# Fitting an antibody to a secretion sorting domain

How can an antibody match a surface where oily side chains lie among charged groups and exposed backbone? That is the problem posed by this site on a secretion system C-terminal sorting domain-containing protein from a Cytophagales bacterium.

Target sequence: MFRGQEQPLDNDFDRELTLYPNPARDQITLKSNSPLTSVQIIDPTGREIKAWTVEDTEVSLNIAALKPGTYWVRSQDVKGEPSVRTLIVE

Starting antibody Fv: VH: EVQLVESGGGLIQPGGSLRLSCSASEFTFGDSNMTWVRQAPGKGLEWVSIILLSEFTAYADSVKGRFSISRDDSRNTLYLQMNSLRAEDTAVYYCARVYLEKGEDGIDIILDIWGQGTMVTVSS VL: QSALTQPPSASGSPGQSVTISCTGTRSDLRNLASVSWYQQHPGKAPKLIISEVSKRPSGVPARFSGSKSGNRASLTVSGLQTEDEADYYCSSHVIDEPKSVFGTGTKVTVL

Backbone model:
Amino acid sequence: MFRGQEQPLDNDFDRELTLYPNPARDQITLKSNSPLTSVQIIDPTGREIKAWTVEDTEVSLNIAALKPGTYWVRSQDVKGEPSVRTLIVE
Amino acid sequence: EVQLVESGGGLIQPGGSLRLSCSASEFTFGDSNMTWVRQAPGKGLEWVSIILLSEFTAYADSVKGRFSISRDDSRNTLYLQMNSLRAEDTAVYYCARVYLEKGEDGIDIILDIWGQGTMVTVSS
Amino acid sequence: QSALTQPPSASGSPGQSVTISCTGTRSDLRNLASVSWYQQHPGKAPKLIISEVSKRPSGVPARFSGSKSGNRASLTVSGLQTEDEADYYCSSHVIDEPKSVFGTGTKVTVL
């Protein structure tokens, strides 16, 4: 687990998920208290347009193929708990 | 005409289970996001659960872990499995079609077609 | 406290205008960047009247209009008619999640 200046462990949030940068252009990073197992990008029609299988509490994802727009980023952790964040792509 | 029809409501004791169905007609169900909304007698509307075309599901905190939303596109039917029912779950349950629209800084959620509801009563 | 607060009631005579407020103070509601309004007659399902603050779906009379300033949205029913007597709910959603929130509801009475 990387422990820089991103989300500290002494934060009292259970399952806190951080997504940055936002807005983004070609790459995003997800940080979570629990190891993530999957990430998917959902477009404004509610459809999955991209997905990854992952195995870390911090993951960097290439989104360079996404058109500018607004998306949801859904992740699941090792316990199957979902989290969602809004992503704006420039 | 485009319609949503809920069924499966009834009287159940606390701790019991029910499955609600929502049958869709005259629109392409497999292209639609769907939601459940409930209304306790004499009270306001409360969002319950949503299912997206990506198969992502979300739940209100009050029902999380007890309710499960699902869909069968071959039957044009949305389901709500309700377990461990409580008196507080007593309500008319509506299904609704979700229209998603790109908004100013996010995705807007709009409930553009509603069913007529089915009544669930949880009482000893 | 409800996340979206509406007055419990409003009234007007036929031909008058009624304005219903919807105030959202929670930070996770995007300062009401997106607001929908639903009309519900007694014993009936809700019906979408306004989406995205001010857009009327096809078939909704032009006397219904919506607006927003800051964390307060408004529905105005001008030229009030007897069939406008109903409950009205605003709705918005959580900033990062596909979760909806409804207002407390306003009963409109036509005198």
């Amino acid at each position: 687990m990387f422990r820089g200046q991103e989300q500290p462990l002494d934060n009292d949030f259970d399952r806190e998920l951080t997504l940055y940068p936002n807005p983004a252009r070609d790459q995003i990073t997800l940080k979570s208290n629990s190891p993530l197992t999957s990430v998917q990008i959902i477009d404004p029609t509610g459809r999955e347009i991209k997905a990854w299988t992952v195995e870390d509490t911090e993951v960097s994802l290439n989104i360079a193929a996404l058109k500018p727009g607004t998306y949801w980023v859904r992740s699941q952790d090792v316990k199957g708990e979902p989290s969602v964040r809004t992503l704006i792509v420039e | 005409e485009v319609q949503l029809v809920e069924s499966g409501g009834g009287l159940i004791q606390p701790g019991g289970s029910l499955r609600l169905s929502c049958s869709a007609s005259e629109f392409t169900f497999g292209d639609s996001n769907m939601t459940w909304v409930r209304q306790a007698p004499g009270k306001g509307l409360e969002w319950v659960s949503i299912i997206l075309l990506s198969e992502f599901t979300a739940y209100a905190d009050s029902v999380k872990g007890r309710f499960s939303i699902s869909r069968d596109d071959s039957r044009n039917t949305l389901y709500l499995q309700m377990n461990s029912l409580r008196a507080e779950d007593t309500a008319v349950y509506y299904c609704a079609r979700v229209y998603l629209e790109k908004g100013e800084d996010g995705i807007d959620i709009i409930l553009d077609i509603w069913g007529q509801g089915t009544m669930v009563t949880v009482s000893s | 406290q409800s996340a979206l607060t509406q007055p419990p009631s409003a009234s007007g005579s036929p031909g008058q205008s009624v304005t219903i407020s919807c105030t959202g103070t929670r930070s996770d509601l995007r300062n009401l960047a997106s607001v929908s309004w639903y009309q519900q007659h007694p014993g009936k399902a809700p019906k979408l009247i306004i989406s995205e603050v001010s857009k009327r779906p096809s078939g909704v009379p032009a006397r219904f209009s919506g607006s927003k300033s800051g964390n307060r949205a408004s529905l105005t029913v001008s030229g009030l008619q007897t069939e406008d007597e109903a409950d009205y709910y605003c709705s918005s959603h959580v900033i990062d999640e596909p979760k909806s929130v409804f207002g407390t509801g306003t009963k409109v009475t036509v005198l």

All structures and changes in binding described here come from computation, not experiment. Numbering is sequential along each chain.

At the start, heavy-chain CDR-H2 lies along target G46 and R47, and heavy-chain D31 forms a salt bridge with that arginine. Nonpolar residues from both chains surround target W72, while light-chain D96 hydrogen-bonds to target T86. Each step mutates the working design, meaning the best one so far, and is judged against it.

## Step 1: heavy-chain D31->G/L53->Y/I109->V, light-chain D96->I

What happens when two aspartates go and two nonpolar residues change size?

The set is predicted to be very harmful. It removes the carboxylates facing target R47 and T86, and alters heavy-chain L53 and I109, which rest on target R47 and W72 respectively. No reliable complex emerges, so lost polar pairing is only a plausible cause.

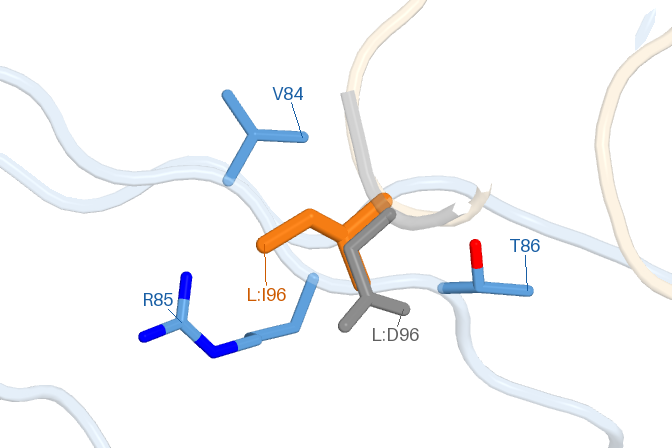
Light-chain D96->I is overlaid on the earlier pose near target V84, R85 and T86, with the old side chain gray, the new one orange and the target blue. Only one of the repeated predictions is pictured each time, with dashes for its possible hydrogen bonds; some don't hold up in repeat predictions, and the text doesn't count them.

## Step 2: heavy-chain G30->I/L53->W/S54->Y/K102->G

How does the antibody fare with three larger side chains and one removed?

It underperforms badly in silico. Heavy-chain L53 and S54 normally pair their backbones with target G46, and K102 touches target T70. Large rings might disturb that pairing, but the variant's placement is too uncertain to tell.

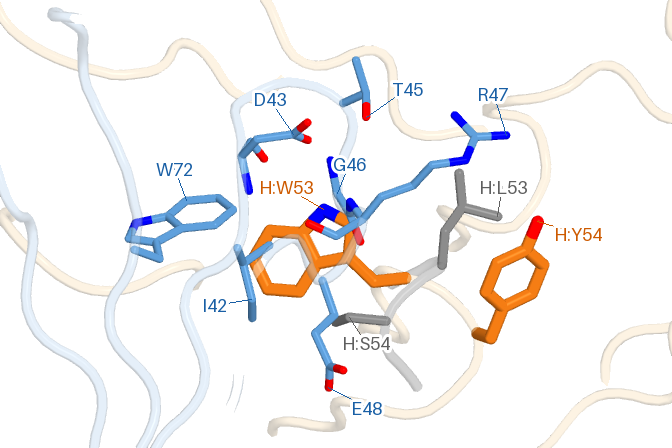
Heavy-chain L53->W/S54->Y is overlaid on the earlier pose beside target G46, R47 and E48.

## Step 3: heavy-chain D31->N/K102->N/G106->S/I107->K

What comes of moving a positive charge along CDR-H3 while adding neutral polar groups?

By the model, this variant is far less likely to bind, and it has no dependable pose. Heavy-chain D31 loses the charge that pairs with target R47, and lysine replaces the isoleucine lying across target T70, Y71 and W72. Burying a charge is costly, which may contribute.

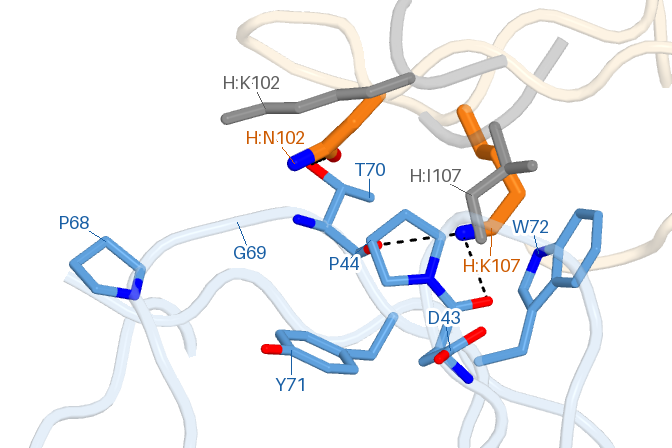
Heavy-chain K102->N/I107->K appears with target P44, T70, Y71 and W72.

## Step 4: heavy-chain L52->K/K102->Y/D105->P/G106->Y

Does a lysine in CDR-H2, with new rings in CDR-H3, suit the site?

The combination is predicted to be strongly harmful. Heavy-chain L52 ordinarily sits against target I42 and W72, an unpromising place for a charge. The proline and tyrosines could also reshape the loop near target T70 and T86, though no trustworthy structure confirms either idea.

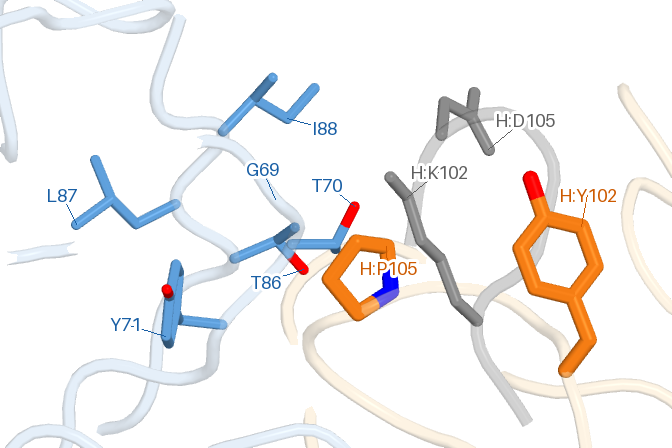
Heavy-chain K102->Y/D105->P is overlaid on the earlier pose near target T70, T86 and I88.

## Step 5: heavy-chain K102->E

What does reversing this one charge do?

It is predicted to be helpful, and E102 enters the working design. The lysine simply rests against target T70. Glutamate keeps that contact, reaches target P44 and hydrogen-bonds to the T70 backbone. A carboxylate can accept a hydrogen bond from a backbone amide whereas lysine's amino group cannot, which probably contributes to the gain.

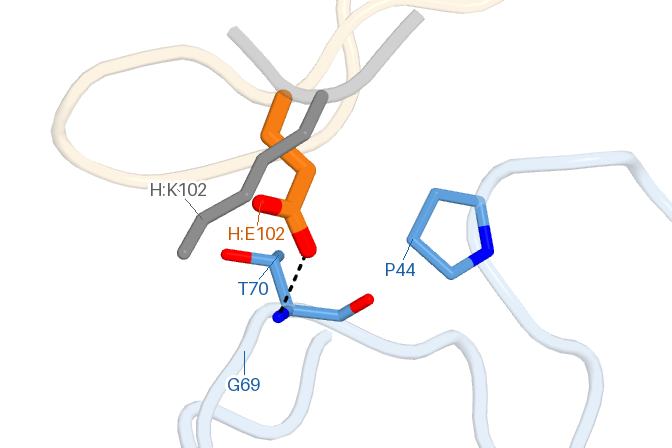
Heavy-chain K102->E is shown with target P44, G69 and T70.

## Step 6: heavy-chain G30->K/E102->Q, light-chain D96->E

Do two conservative swaps and an added lysine matter?

The variant underperforms in silico and is set aside. Heavy-chain Q102 retains the bond to the target T70 backbone, while K30 finds no lasting partner. Light-chain E96 still bonds to the backbone of target T86 but loses the bond to its side chain. The longer acid may fit less well, although its effect is not isolated.

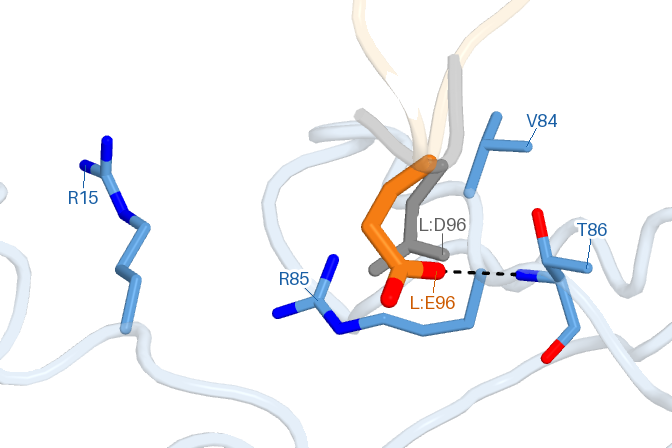
Light-chain D96->E is shown with target R15, R85 and T86.

## Step 7: heavy-chain L53->E, light-chain D96->Y/P98->L

What if CDR-H2 gains an acid while CDR-L3 gains bulk?

Binding becomes much less likely, by the model. An acid near target R47 looks reasonable, but the light chain also gives up the aspartate bonded to target T86 and the proline against target W72. Without a credible pose, the new contacts are unknown.

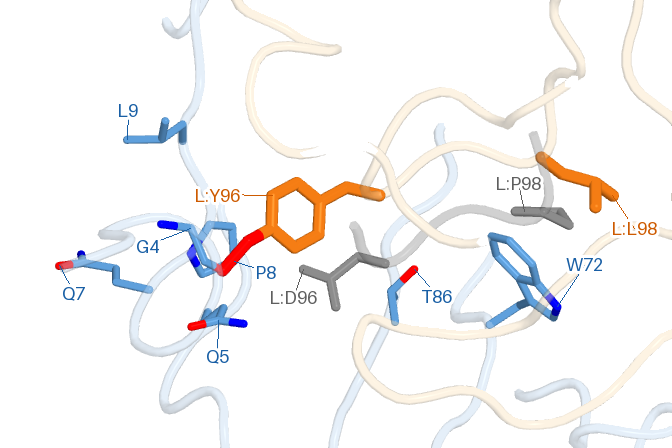
Light-chain D96->Y/P98->L appears with target Q5, Q7, W72 and T86.

## Step 8: heavy-chain L100->Y

Can tyrosine stand in for this leucine?

This mutation alone is predicted to be very harmful. The leucine fits against target P44 and W72, whereas the tyrosine variant cannot be placed with confidence. The likely lesson is that this nonpolar spot is selective about shape, and a long, rigid ring fits poorly.

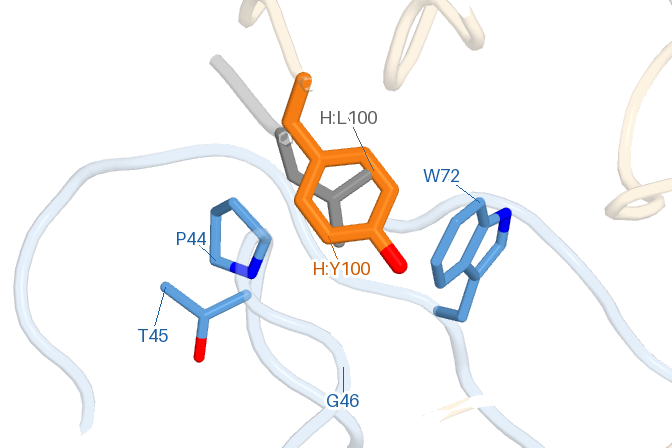
Heavy-chain L100->Y is shown with target P44, T45, G46 and W72.

## Step 9: heavy-chain S54->F/I107->E, light-chain D96->W

How do two aromatic rings and a glutamate affect the design?

In silico it underperforms by a wide margin, with no settled pose. The rings replace a small serine beside target G46 and an aspartate bonded to target T86. The glutamate puts charge where isoleucine covers target Y71 and W72. Any of these could be responsible.

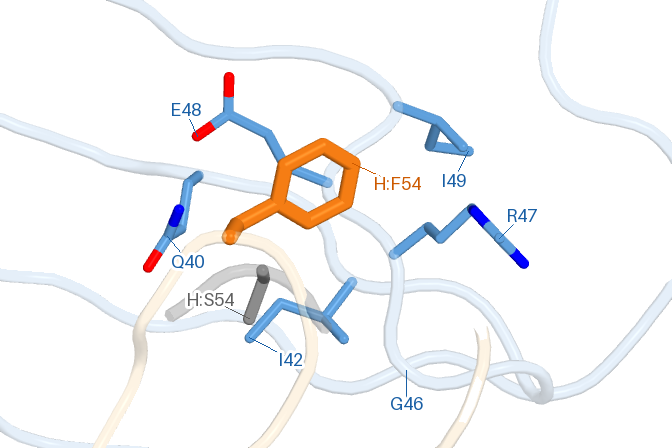
Heavy-chain S54->F is overlaid on the earlier pose near target I42, G46, R47 and E48.

## Step 10: heavy-chain G30->S/Y99->E/G103->V

What follows when two glycines gain side chains and a tyrosine becomes an acid?

The variant outperforms the working design in silico and replaces it. Heavy-chain positions 30 and 99 have no steady hold on the target before or after, and V103 only grazes target T70, as glycine does. Elsewhere, heavy-chain L100 now meets target T45, and the backbone of light-chain D96 gains a hydrogen bond to target T86. The mutated residues' own contacts do not explain the gain; altered loop shape might.

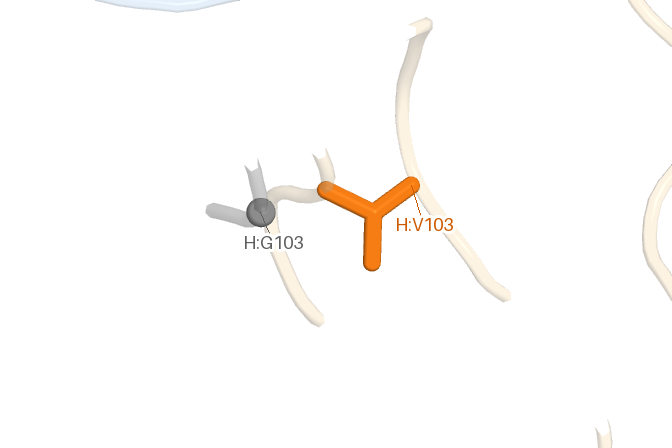
Heavy-chain G103->V is shown with no target residue near enough to draw.

## Step 11: heavy-chain E102->F

How does phenylalanine compare with the glutamate?

It is predicted to be highly harmful. In the working design, the glutamate touches target P44 and hydrogen-bonds to both the backbone and side chain of target T70. Phenylalanine merely leans on T70. Together with step 5, this suggests that the position rewards a hydrogen-bond acceptor over nonpolar bulk.

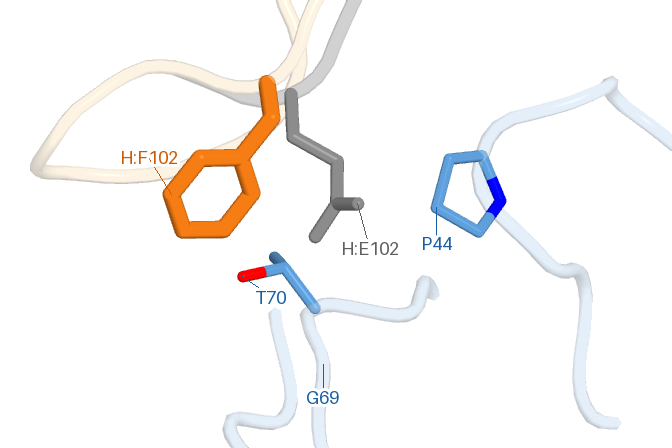
Heavy-chain E102->F appears beside target P44, G69 and T70.

## Step 12: heavy-chain D31->E/L53->D/E104->D

What is the effect of resizing two acids and adding another?

The model makes this variant far less likely to bind. Heavy-chain E31 loses the salt bridge to target R47 despite keeping its charge. Heavy-chain D53 still touches R47 but no longer pairs with the target G46 backbone, and position 104 stays at the fringe of target I88. Geometry seems to count for more here than added negative charge.

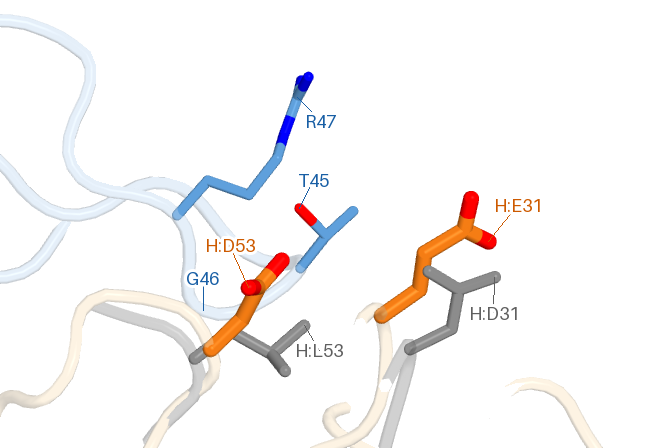
Heavy-chain D31->E/L53->D is shown with target T45, G46 and R47.

## Step 13: light-chain P98->K

What happens when lysine replaces this CDR-L3 proline?

The design underperforms severely in silico. The proline lies against target W72 and V84, while lysine makes no stable contact. The antibody also shifts, losing both contacts gained in step 10. Proline probably supplies a compact nonpolar surface and stiffens its loop, neither of which a flexible, charged residue does well.

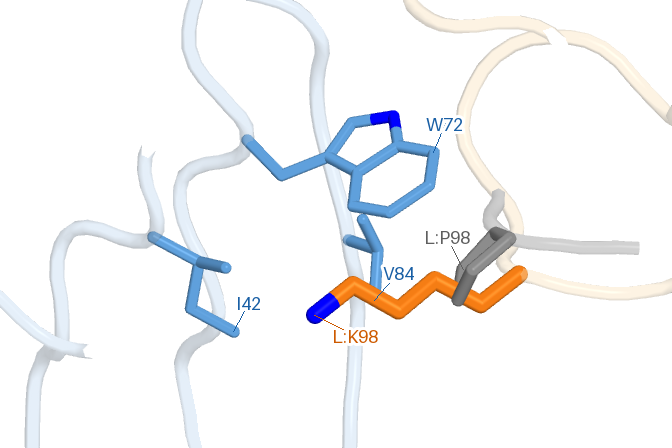
Light-chain P98->K appears with target I42, W72 and V84.

## Step 14: heavy-chain F56->E/L100->S/E104->V

How does the site respond when two nonpolar residues turn polar and an acid becomes valine?

These mutations are predicted to be very harmful, leaving no convincing complex. Heavy-chain F56 normally covers target I42, R74 and V84, and heavy-chain L100 meets target P44, T45 and W72. Losing that packing is a likely cause, though the blame cannot be divided.

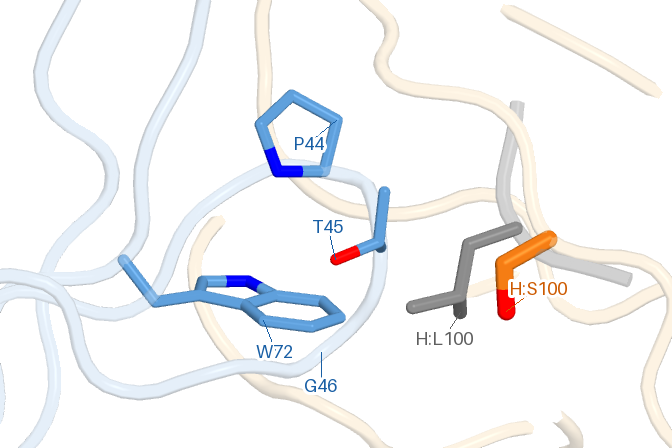
Heavy-chain L100->S is overlaid on the earlier pose near target P44, T45 and W72.

## Step 15: heavy-chain E55->G/A58->F/E101->K/G106->D

What results from adding a ring and redistributing charge across two loops?

By the model, the variant is more likely to bind, and it becomes the working design. Heavy-chain F58 reaches target V84, which alanine does not, and heavy-chain D106 turns a glancing approach to target T86 into a hydrogen bond. Heavy-chain positions 55 and 101 still have no steady partner.

Meanwhile, heavy-chain F56 trades target V84 for Q40, and light-chain D96 packs against target T86 but loses its backbone-mediated bonds there. The new ring and acceptor plausibly outweigh those losses, but neither is tested alone.

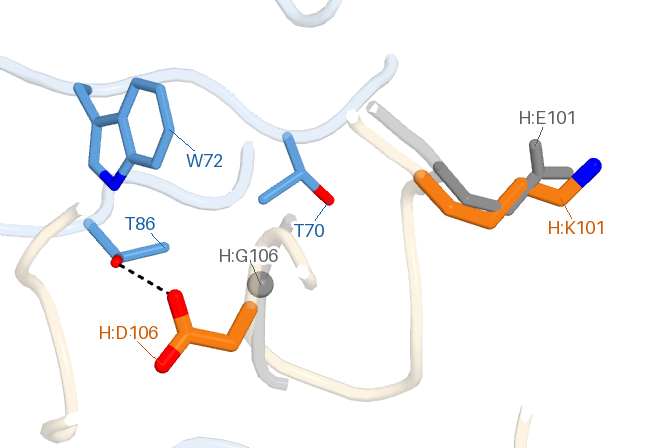
Heavy-chain E101->K/G106->D is shown with target T70, W72 and T86.

## Step 16: heavy-chain S54->E/I107->M, light-chain R30->N

Where do a new glutamate, methionine and asparagine leave the design?

It underperforms greatly in silico, so the mutations are dropped. Heavy-chain E54 gains a salt bridge to target R47 but loses serine's backbone pairing with target G46. Heavy-chain M107 keeps isoleucine's partners and adds target P44, while light-chain position 30 stays unengaged. The lost backbone bond may matter more than the added contacts, echoing step 12.

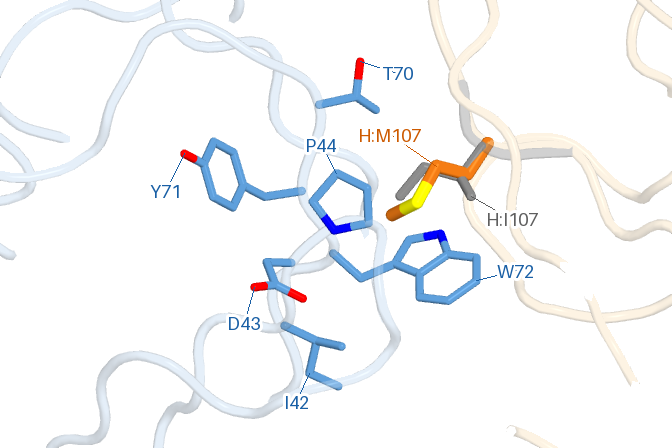
Heavy-chain I107->M appears with target P44, T70, Y71 and W72.

## The resulting antibody

The best design overall comes from step 15 and far outperforms the start in silico, with a confidently modelled interface. It carries heavy-chain G30->S/E55->G/A58->F/Y99->E/E101->K/K102->E/G103->V/G106->D and an unchanged light chain.

Final sequence: VH: EVQLVESGGGLIQPGGSLRLSCSASEFTFSDSNMTWVRQAPGKGLEWVSIILLSGFTFYADSVKGRFSISRDDSRNTLYLQMNSLRAEDTAVYYCARVELKEVEDDIDIILDIWGQGTMVTVSS VL: QSALTQPPSASGSPGQSVTISCTGTRSDLRNLASVSWYQQHPGKAPKLIISEVSKRPSGVPARFSGSKSGNRASLTVSGLQTEDEADYYCSSHVIDEPKSVFGTGTKVTVL

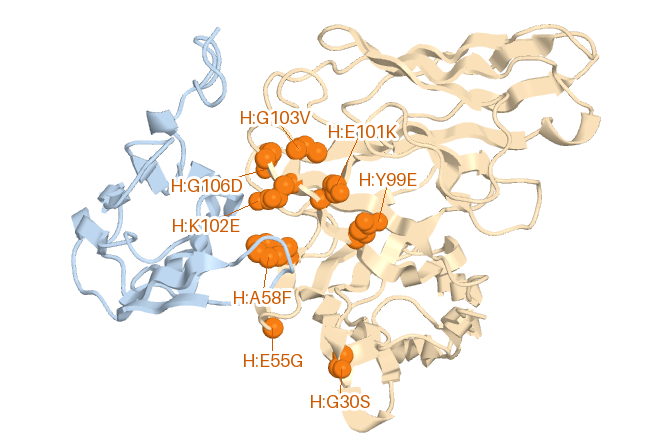
The final complex shows the target in pale blue and the antibody in pale orange, with side chains that differ from the start as orange spheres.

## What this target wants from a binder

The predictions favor well-fitted nonpolar side chains around target W72: heavy-chain L52, L100 and I107, and light-chain P98. Beside them, aromatic heavy-chain F56 and F58 cover target I42 and V84 respectively.

Around this core, they favor precisely placed polar groups. Heavy-chain L53 and S54 pair their backbones with target G46. Heavy-chain acids D31, E102 and D106 meet target R47, T70 and T86 respectively, and light-chain D96 bonds to target T86 and R15 in the final model.

Single mutations give the firmest warnings: avoid tyrosine at heavy-chain 100, phenylalanine at heavy-chain 102 and lysine at light-chain 98. More tentatively, the combined mutations argue against charging the nonpolar core, lengthening the aspartates at heavy-chain 31 and light-chain 96, or placing large rings or acids at heavy-chain 53 and 54.